Biochemist: The target is a dodecin family protein from Lutibacter sp., with this sequence: MAVMKVIEVMASSTKNWEEATKNAVAHASKSVKHIKSAFVQSQSVVINNNSVEEFRVNVKITFEVK

The starting minibinder is: SDNRIVLEFRAYLGPDSGGLDGLAEFIKDLAELLEKGKLPAVLEILRQILTFQWPLFSKEVREAVIKLIKKLPKDARDFYLSIVKKQ

In silico complex, binder last:
């Protein structure tokens, strides 16, 4: 029987949401093993003055507990 | 001291999301930013939406995005319309 755990992380990038998602997974991989999926629950932007300061993602990362 | 604006939408296309209601609201928020003179931010956000997420959009959301594009200045409008027509 496989047990799955889910952690929720927020990550950001000054470039785009794709990089922000990769950052979330990369950071999580330092703490957990056997990551099976990453679900982008939401995307956001922080605007300062007239430009995007950062692209943010809220990601649910699922991994298998062995 | 900081007048940061944060906009968020759900990117999920699963059965409990109602097919991107949050994204339609997000597009409405972009139109409001455009009316407030935040053109550079709107263009940057729109580029990312069209580059990475356009194939995932429902017809309803795609129509909302096209309405937003039609509010852009002519050069930007023509550019983004050409992009969405190729998909």
């Amino acid at each position: 029987m496989a047990v799955m755990k889910v952690i929720e992380v927020m990550a950001s990038s000054t470039k785009n949401w794709e990089e922000a998602t990769k950052n979330a997974v990369a950071h999580a991989s330092k703490s957990v093993k056997h990551i099976k999926s990453a679900f982008v629950q939401s995307q956001s932007v922080v605007i300062n003055n007239n430009s995007v300061e950062e692209f943010r993602v809220n990601v649910k990362i699922t991994f298998e507990v062995k | 001291s900081d007048n940061r604006i944060v906009l968020e939408f759900r990117a999920y296309l699963g059965p409990d999301s109602g097919g991107l209601d949050g994204l339609a609201e997000f597009i409405k928020d972009l139109a409001e930013l455009l009316e407030k003179g935040k053109l550079p931010a709107v263009l940057e956000i729109l580029r990312q939406i069209l580059t990475f997420q356009w194939p995932l959009f429902s017809k309803e959301v795609r129509e909302a995005v096209i309405k937003l594009i039609k509010k852009l200045p002519k050069d930007a409008r023509d550019f983004y319309l050409s992009i969405v027509k190729k998909q």

Structural biologist: Every structure and every effect on binding here comes from computation, not from experiment.

Biochemist: What does glutamate in place of the binder's Pro40 do?

Structural biologist: Pro40, in helix 2, has no assignable contacts, because the starting design has no reliable placement on the target. The score is essentially unchanged. The mutant is also unplaced, and the starting design remains our template.

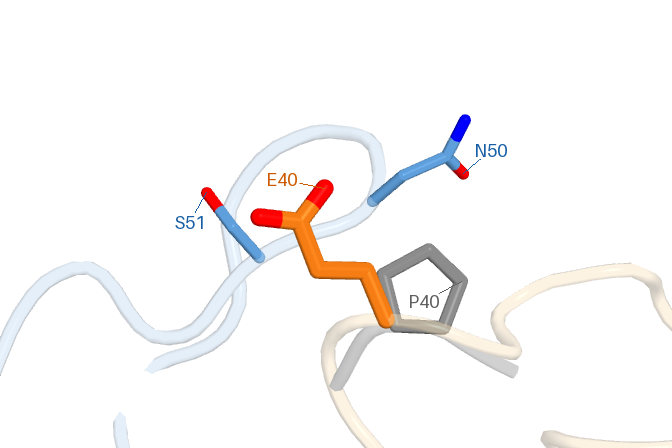
Glutamate in place of Pro40 near target Asn50 and Ser51, with the old side chain gray, the new one orange and target residues blue. Only one of the repeated predictions is pictured each time, with dashes for its possible hydrogen bonds; the text goes by what most predictions agree on, which may be fewer bonds.

Biochemist: And leucine in place of Pro40?

Structural biologist: Again the proline has no known partner, and the predicted effect is neutral. Neither a charged nor a greasy side chain here settles the docking.

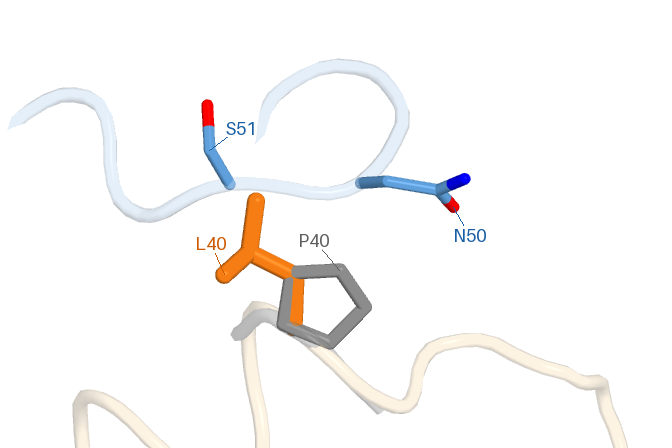
Leucine in place of Pro40, near target Asn50 and Ser51.

Biochemist: What about methionine in place of Leu33?

Structural biologist: Leu33 lies in helix 1, its contacts unknown. The mutant is inferior by the score, and there is no dependable complex to explain why.

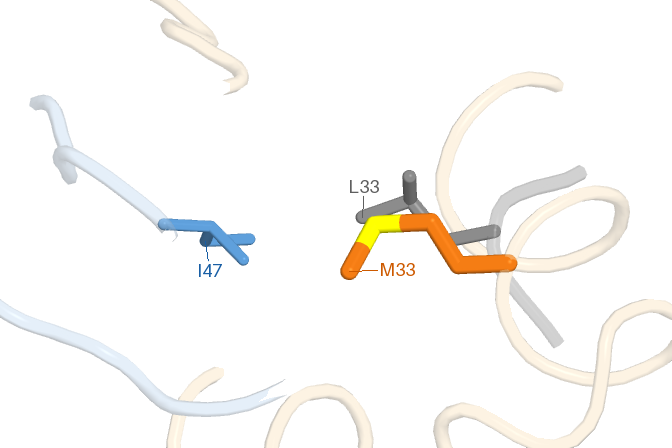
Methionine in place of Leu33, with target Ile47.

Biochemist: Arginine in place of Tyr12?

Structural biologist: This loop tyrosine has no established partner either. The mutation brings a predicted loss. Docking stays uncertain, so the cause is unclear.

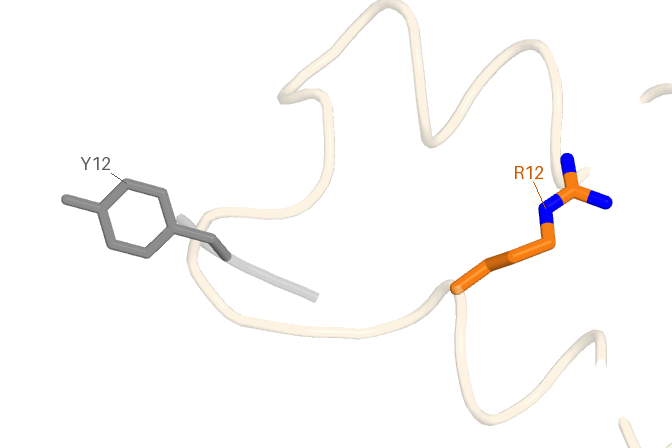
Arginine in place of Tyr12, with the old binder overlaid on the new pose and no target residue close enough to draw.

Biochemist: How does valine in place of Ile45 fare?

Structural biologist: Ile45 is in helix 2, with no defined contacts. Valine gives a predicted gain, and this mutant becomes the template. The binder now docks credibly, its Val45 against the target's own Val45. Trimming a carbon while keeping a branched, nonpolar shape may let the helix sit closer.

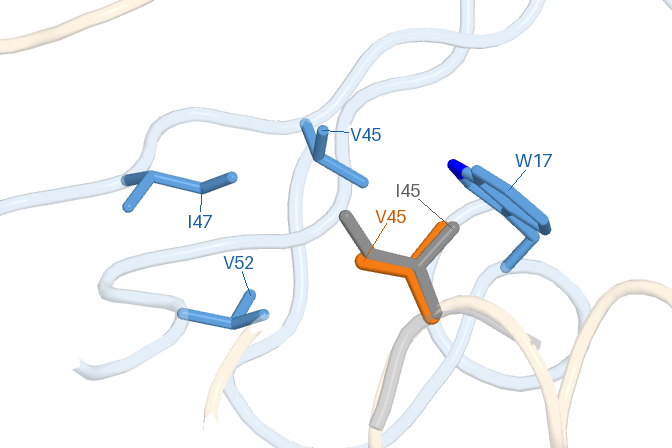
Valine in place of Ile45, with target Trp17, Val45, Ile47 and Val52.

Biochemist: And asparagine in place of Ala11?

Structural biologist: Ala11, in a loop, rests on target Val40 and pairs its backbone with target Gln41. The mutation is predicted to boost binding and is kept. Asn11 retains those contacts, leans on Gln41, and hydrogen-bonds to the target's Val40 backbone and Gln43. Its amide probably helps by offering bonds a methyl group cannot. Binder Arg10 and Lys38 also come to touch target Gln41 and Asn49, respectively.

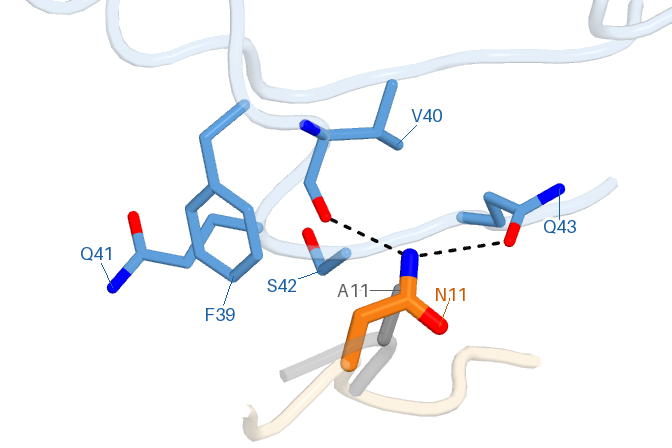
Asparagine in place of Ala11, alongside target Phe39 through Gln43.

Biochemist: What of leucine in place of Phe9, phenylalanine in place of Leu13 and leucine in place of Ala41?

Structural biologist: Phe9, in strand 1, touches target Trp17 and pairs with Gln43, while Leu13 meets target Phe39. Ala41, in helix 2, nestles against target Ile47 and Ser51, its backbone bonded to Asn50. The predicted loss is large, and reliable docking disappears. Crowding at position 41 is plausible, but no mutation is isolated.

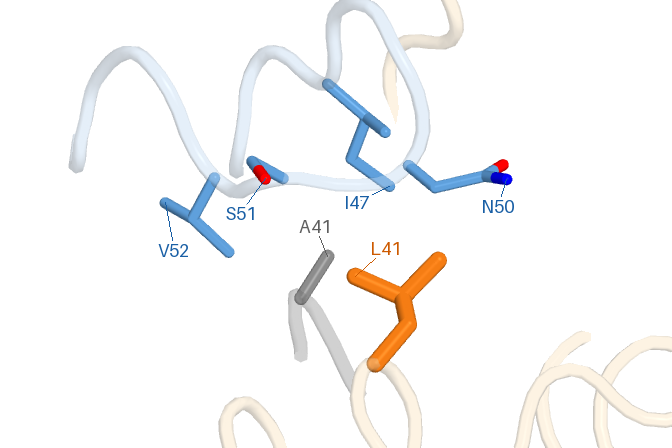
Leucine in place of Ala41, with target Ile47, Asn50, Ser51 and Val52.

Biochemist: How about leucine in place of Pro40, lysine in place of Glu44 and asparagine in place of Gln53?

Structural biologist: All are in helix 2. Pro40 touches target Asn50, Glu44 touches target Val52 and bonds to its backbone, and Gln53 has no consistent partner. The mutant is superior by the score, so all three enter the template.

Leu40 adds a backbone hydrogen bond to target Asn50, as do binder residues 39 and 41. Lys44 lies against target Val52 and Phe55 without the glutamate's bond, and Asn53 bonds to target Gln43. Binder Phe26 leaves target Trp17, and Lys38 loses a bond to target Asn49. Removing proline frees a backbone NH, which may help once the binder is docked, though leucine alone made no difference earlier and the credit cannot be divided.

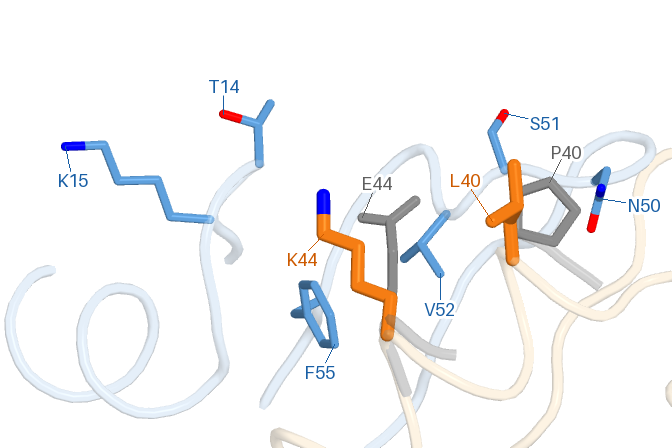
Lysine in place of Glu44 and leucine in place of Pro40, with target residues including Asn50, Val52 and Phe55.

Biochemist: Glutamine in place of Asn3, lysine in place of Pro15 and glutamate in place of Ala41?

Structural biologist: In the loops, Asn3 grazes target Ile47 through Asn49, and Pro15 has no lasting contact. Ala41 fits against target Ile47, Asn50 and Ser51. By the model, this mutant is far less likely to bind, and it has no settled position. Burying a charge at position 41 could contribute.

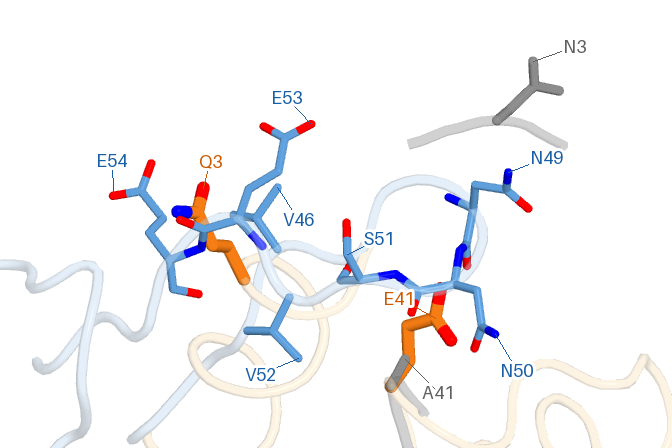
Glutamate in place of Ala41 and glutamine in place of Asn3, overlaid on the earlier pose near target Val46 and Asn49 through Glu54.

Biochemist: What does histidine in place of Leu39 do?

Structural biologist: Leu39, in helix 2, bonds through its backbone to target Asn50. The predicted effect is positive, and histidine joins the template. It makes the same bond, so the contacts do not explain the gain.

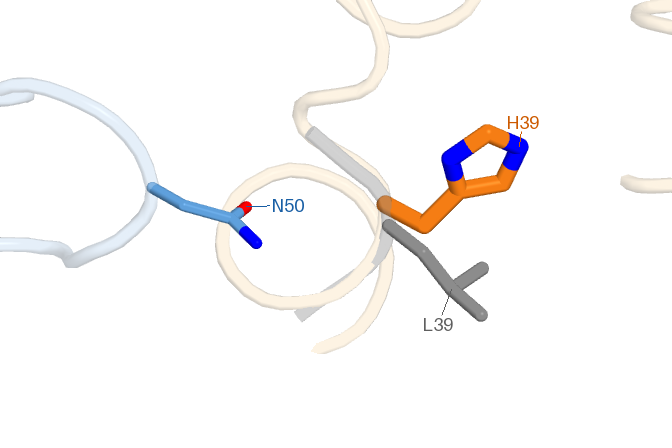
Histidine in place of Leu39, beside target Asn50.

Biochemist: And tryptophan in place of Phe9, lysine in place of Arg10 and tryptophan in place of Leu30?

Structural biologist: Phe9 pairs with target Gln43, Arg10 rests on target Gln41, and Leu30, in helix 1, brushes target Ile47. These mutations are predicted to diminish binding sharply. No trustworthy complex remains, perhaps because the bulky indoles disturb the packing that positions the strand.

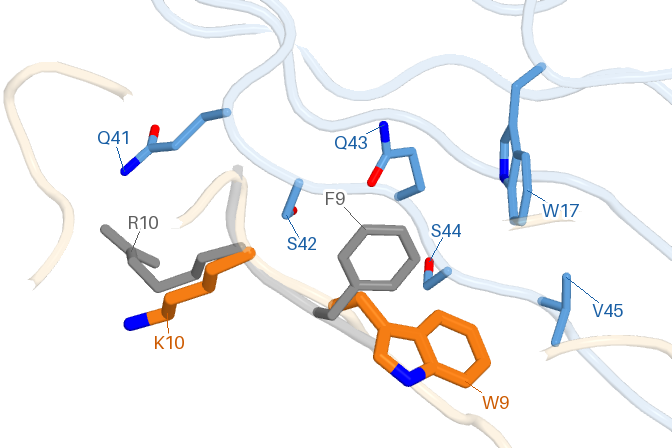
Tryptophan in place of Phe9 and lysine in place of Arg10, with target Trp17 and Gln41 through Val45.

Biochemist: What about tyrosine in place of Leu40, glycine in place of Ala41 and tryptophan in place of Phe52?

Structural biologist: Leu40 and Ala41 hold target Asn50, with Ala41 also against Ile47 and Ser51. Phe52, in helix 2, covers target Trp17, Glu18, Val40 and Gln43. The mutant is far inferior by the score. Tyr40 and Trp52 keep the same partners, but Gly41 retains only backbone bonds, and binder Asn11 loses its packing against target Gln41. The missing methyl may matter, though the larger rings could share the blame.

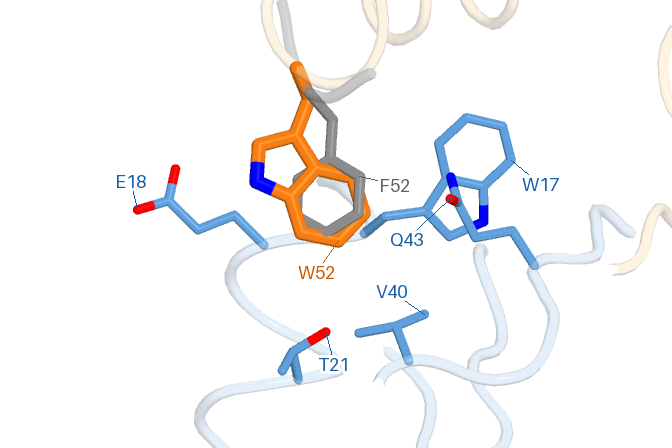
Tryptophan in place of Phe52, with target Trp17, Glu18, Thr21, Val40 and Gln43.

Biochemist: Proline in place of Leu13?

Structural biologist: This loop leucine now only skims target Phe39. The predicted effect is negative. Pro13 has no steady partner, and although binder Asn11 gains a bond to target Gln43, binder Arg4 and Asn11 stop packing against target Asn48 and Gln41, respectively. A stiffer loop may shift the adjoining strand.

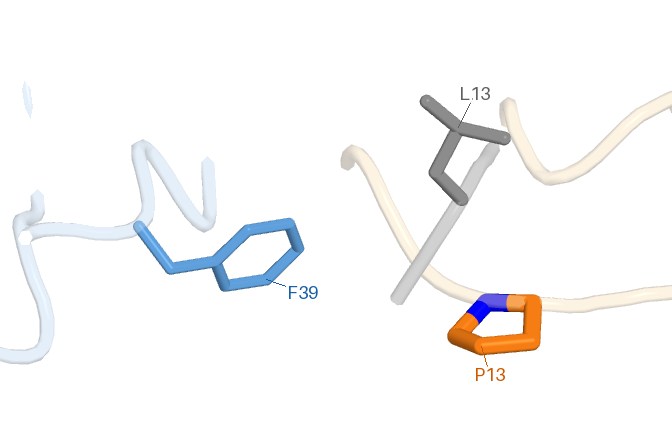
Proline in place of Leu13, near target Phe39.

Biochemist: How do tryptophan in place of Glu8, lysine in place of Phe9 and alanine in place of Leu13 fare?

Structural biologist: Glu8 bonds to target Ser42 and touches Ser44, Phe9 pairs with target Gln43, and Leu13 grazes target Phe39. There is a large predicted loss, and the docking becomes unreliable. Swapping the polar and nonpolar character of neighboring strand positions may undermine the pairing.

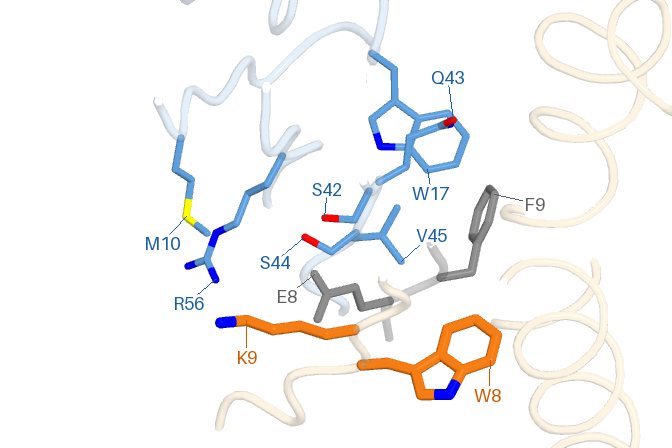
Tryptophan in place of Glu8 and lysine in place of Phe9, overlaid on the earlier pose, with target residues including Trp17 and Ser42 through Val45.

Biochemist: Alanine in place of Ile5, isoleucine in place of Gly37 and methionine in place of Leu40?

Structural biologist: Ile5, in strand 1, pairs with target Ile47. Loop residue Gly37 just reaches target Asn50, to which Leu40 bonds. The predicted effect is strongly negative, with no clear placement left. Losing strand bulk or glycine's freedom to turn might be responsible.

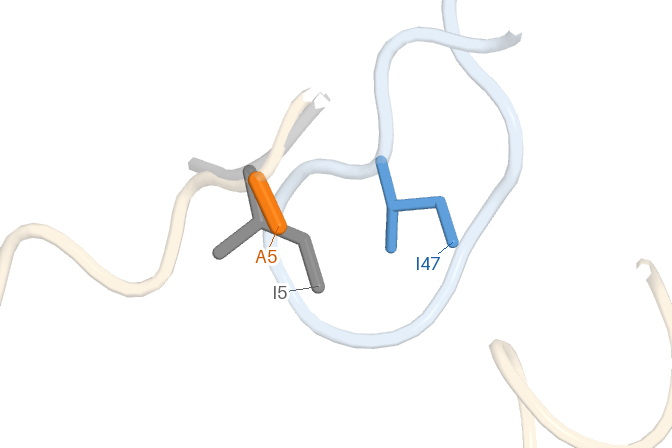
Alanine in place of Ile5, beside target Ile47.

Biochemist: And phenylalanine in place of Gln48?

Structural biologist: Gln48, in helix 2, lies against target Asn16, Trp17 and Phe55. The model makes this mutant much less likely to bind, and it no longer docks convincingly. Despite the aromatic neighbors, a rigid ring probably cannot fit where a slender, polar glutamine does.

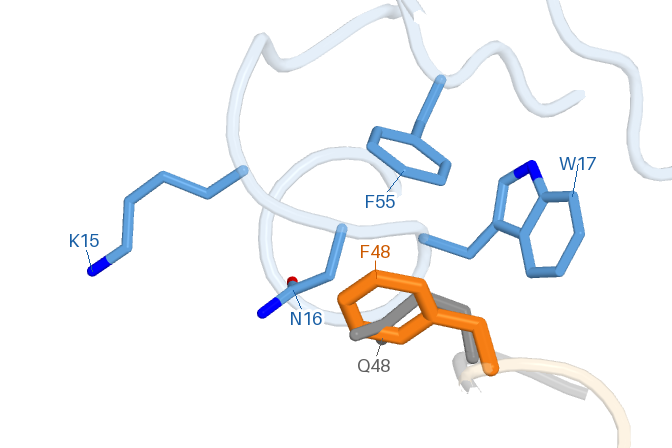
Phenylalanine in place of Gln48, with target Lys15, Asn16, Trp17 and Phe55.

Biochemist: What of glycine in place of Ala24, proline in place of Leu40 and aspartate in place of Ser82?

Structural biologist: Ala24 and Ser82, in helices 1 and 4, have no regular target partners, whereas Leu40 holds target Asn50. The predicted loss is large. Pro40 scarcely reaches Asn50, and binder residues 39 to 41 lose backbone bonds to it, although Arg10 and Lys38 gain contacts with target Ser42 and Asn49. That fits proline's missing NH, but the other mutations might also weaken the fold.

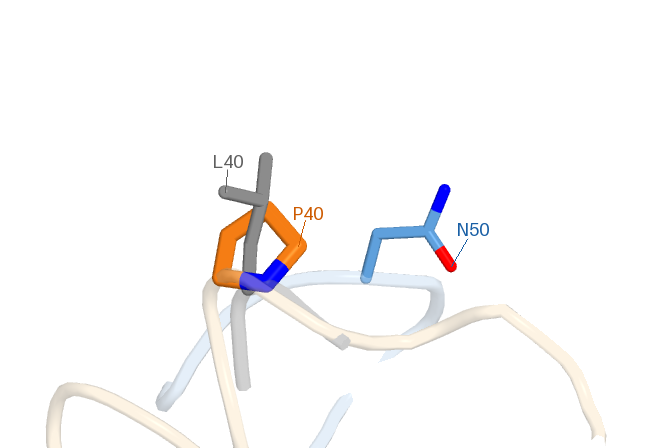
Proline in place of Leu40, beside target Asn50.

Biochemist: Phenylalanine in place of Leu7?

Structural biologist: Leu7, in strand 1, pairs its backbone with target Val45. By the score, the mutant is greatly inferior. Phe7 keeps that pairing and adds packing against target Val45 and Ile47, so the contacts alone do not explain it. The ring may strain the fit.

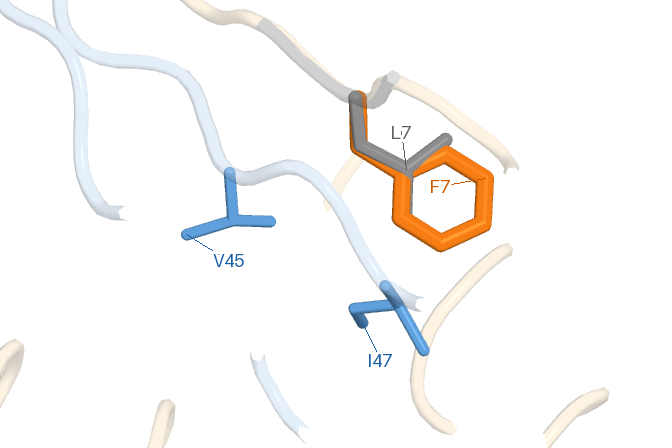
Phenylalanine in place of Leu7, with target Val45 and Ile47.

Biochemist: How about tyrosine in place of Phe9?

Structural biologist: Phe9 lies against target Gln43 and pairs with its backbone. Tyrosine is predicted to diminish binding. Those contacts persist, while binder Phe26 trades target Val45 for Trp17, suggesting that the hydroxyl unsettles nearby packing.

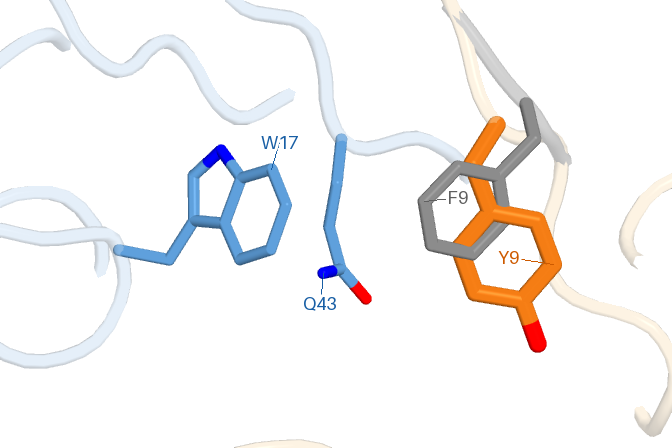
Tyrosine in place of Phe9, with target Trp17 and Gln43.

Biochemist: Which design is best overall?

Structural biologist: It is the template carrying Asn11, His39, Leu40, Lys44, Val45 and Asn53, which is far superior to the start by the score and has a confidently predicted interface. Its sequence is: SDNRIVLEFRNYLGPDSGGLDGLAEFIKDLAELLEKGKHLAVLKVLRQILTFNWPLFSKEVREAVIKLIKKLPKDARDFYLSIVKKQ

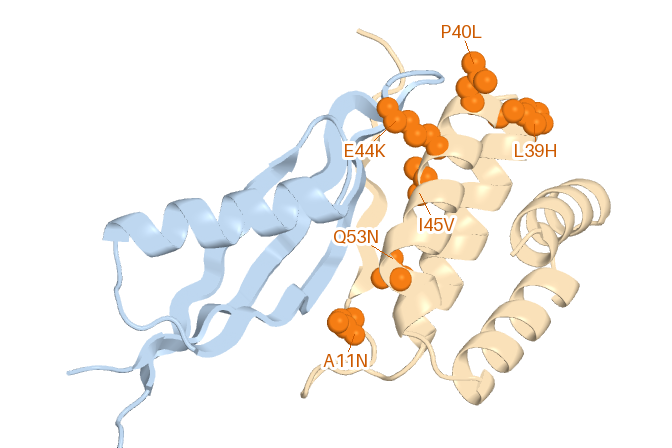
The whole final complex, with the target pale blue, the binder pale orange and side chains that differ from the start as orange spheres.

Biochemist: So what does this target want from a binder?

Structural biologist: The predictions favor an extended segment whose residues 3, 5, 7, 9 and 11 pair, backbone to backbone, with target Asn49, Ile47, Val45, Gln43 and Gln41. Along it they prefer leucine at 7, phenylalanine at 9 and a hydrogen-bonding amide at 11.

Helix 2 supplies most of the remaining interface. The favored arrangement offers the backbone of residues 39 to 41 to target Asn50, with histidine at 39, no proline at 40 and a small alanine at 41. It sets a compact valine at 45 against target Val45, and brings Gln48, Ile49 and Phe52 around target Trp17. Binder Lys44 and Asn53 add contacts, though their value, like that of Ala41 and Phe52, is inferred only from combined mutations.

The predictions argue most directly against phenylalanine at 7 or 48, and less strongly against tyrosine at 9 or proline at 13. Close fit appears to matter more to this target than added bulk.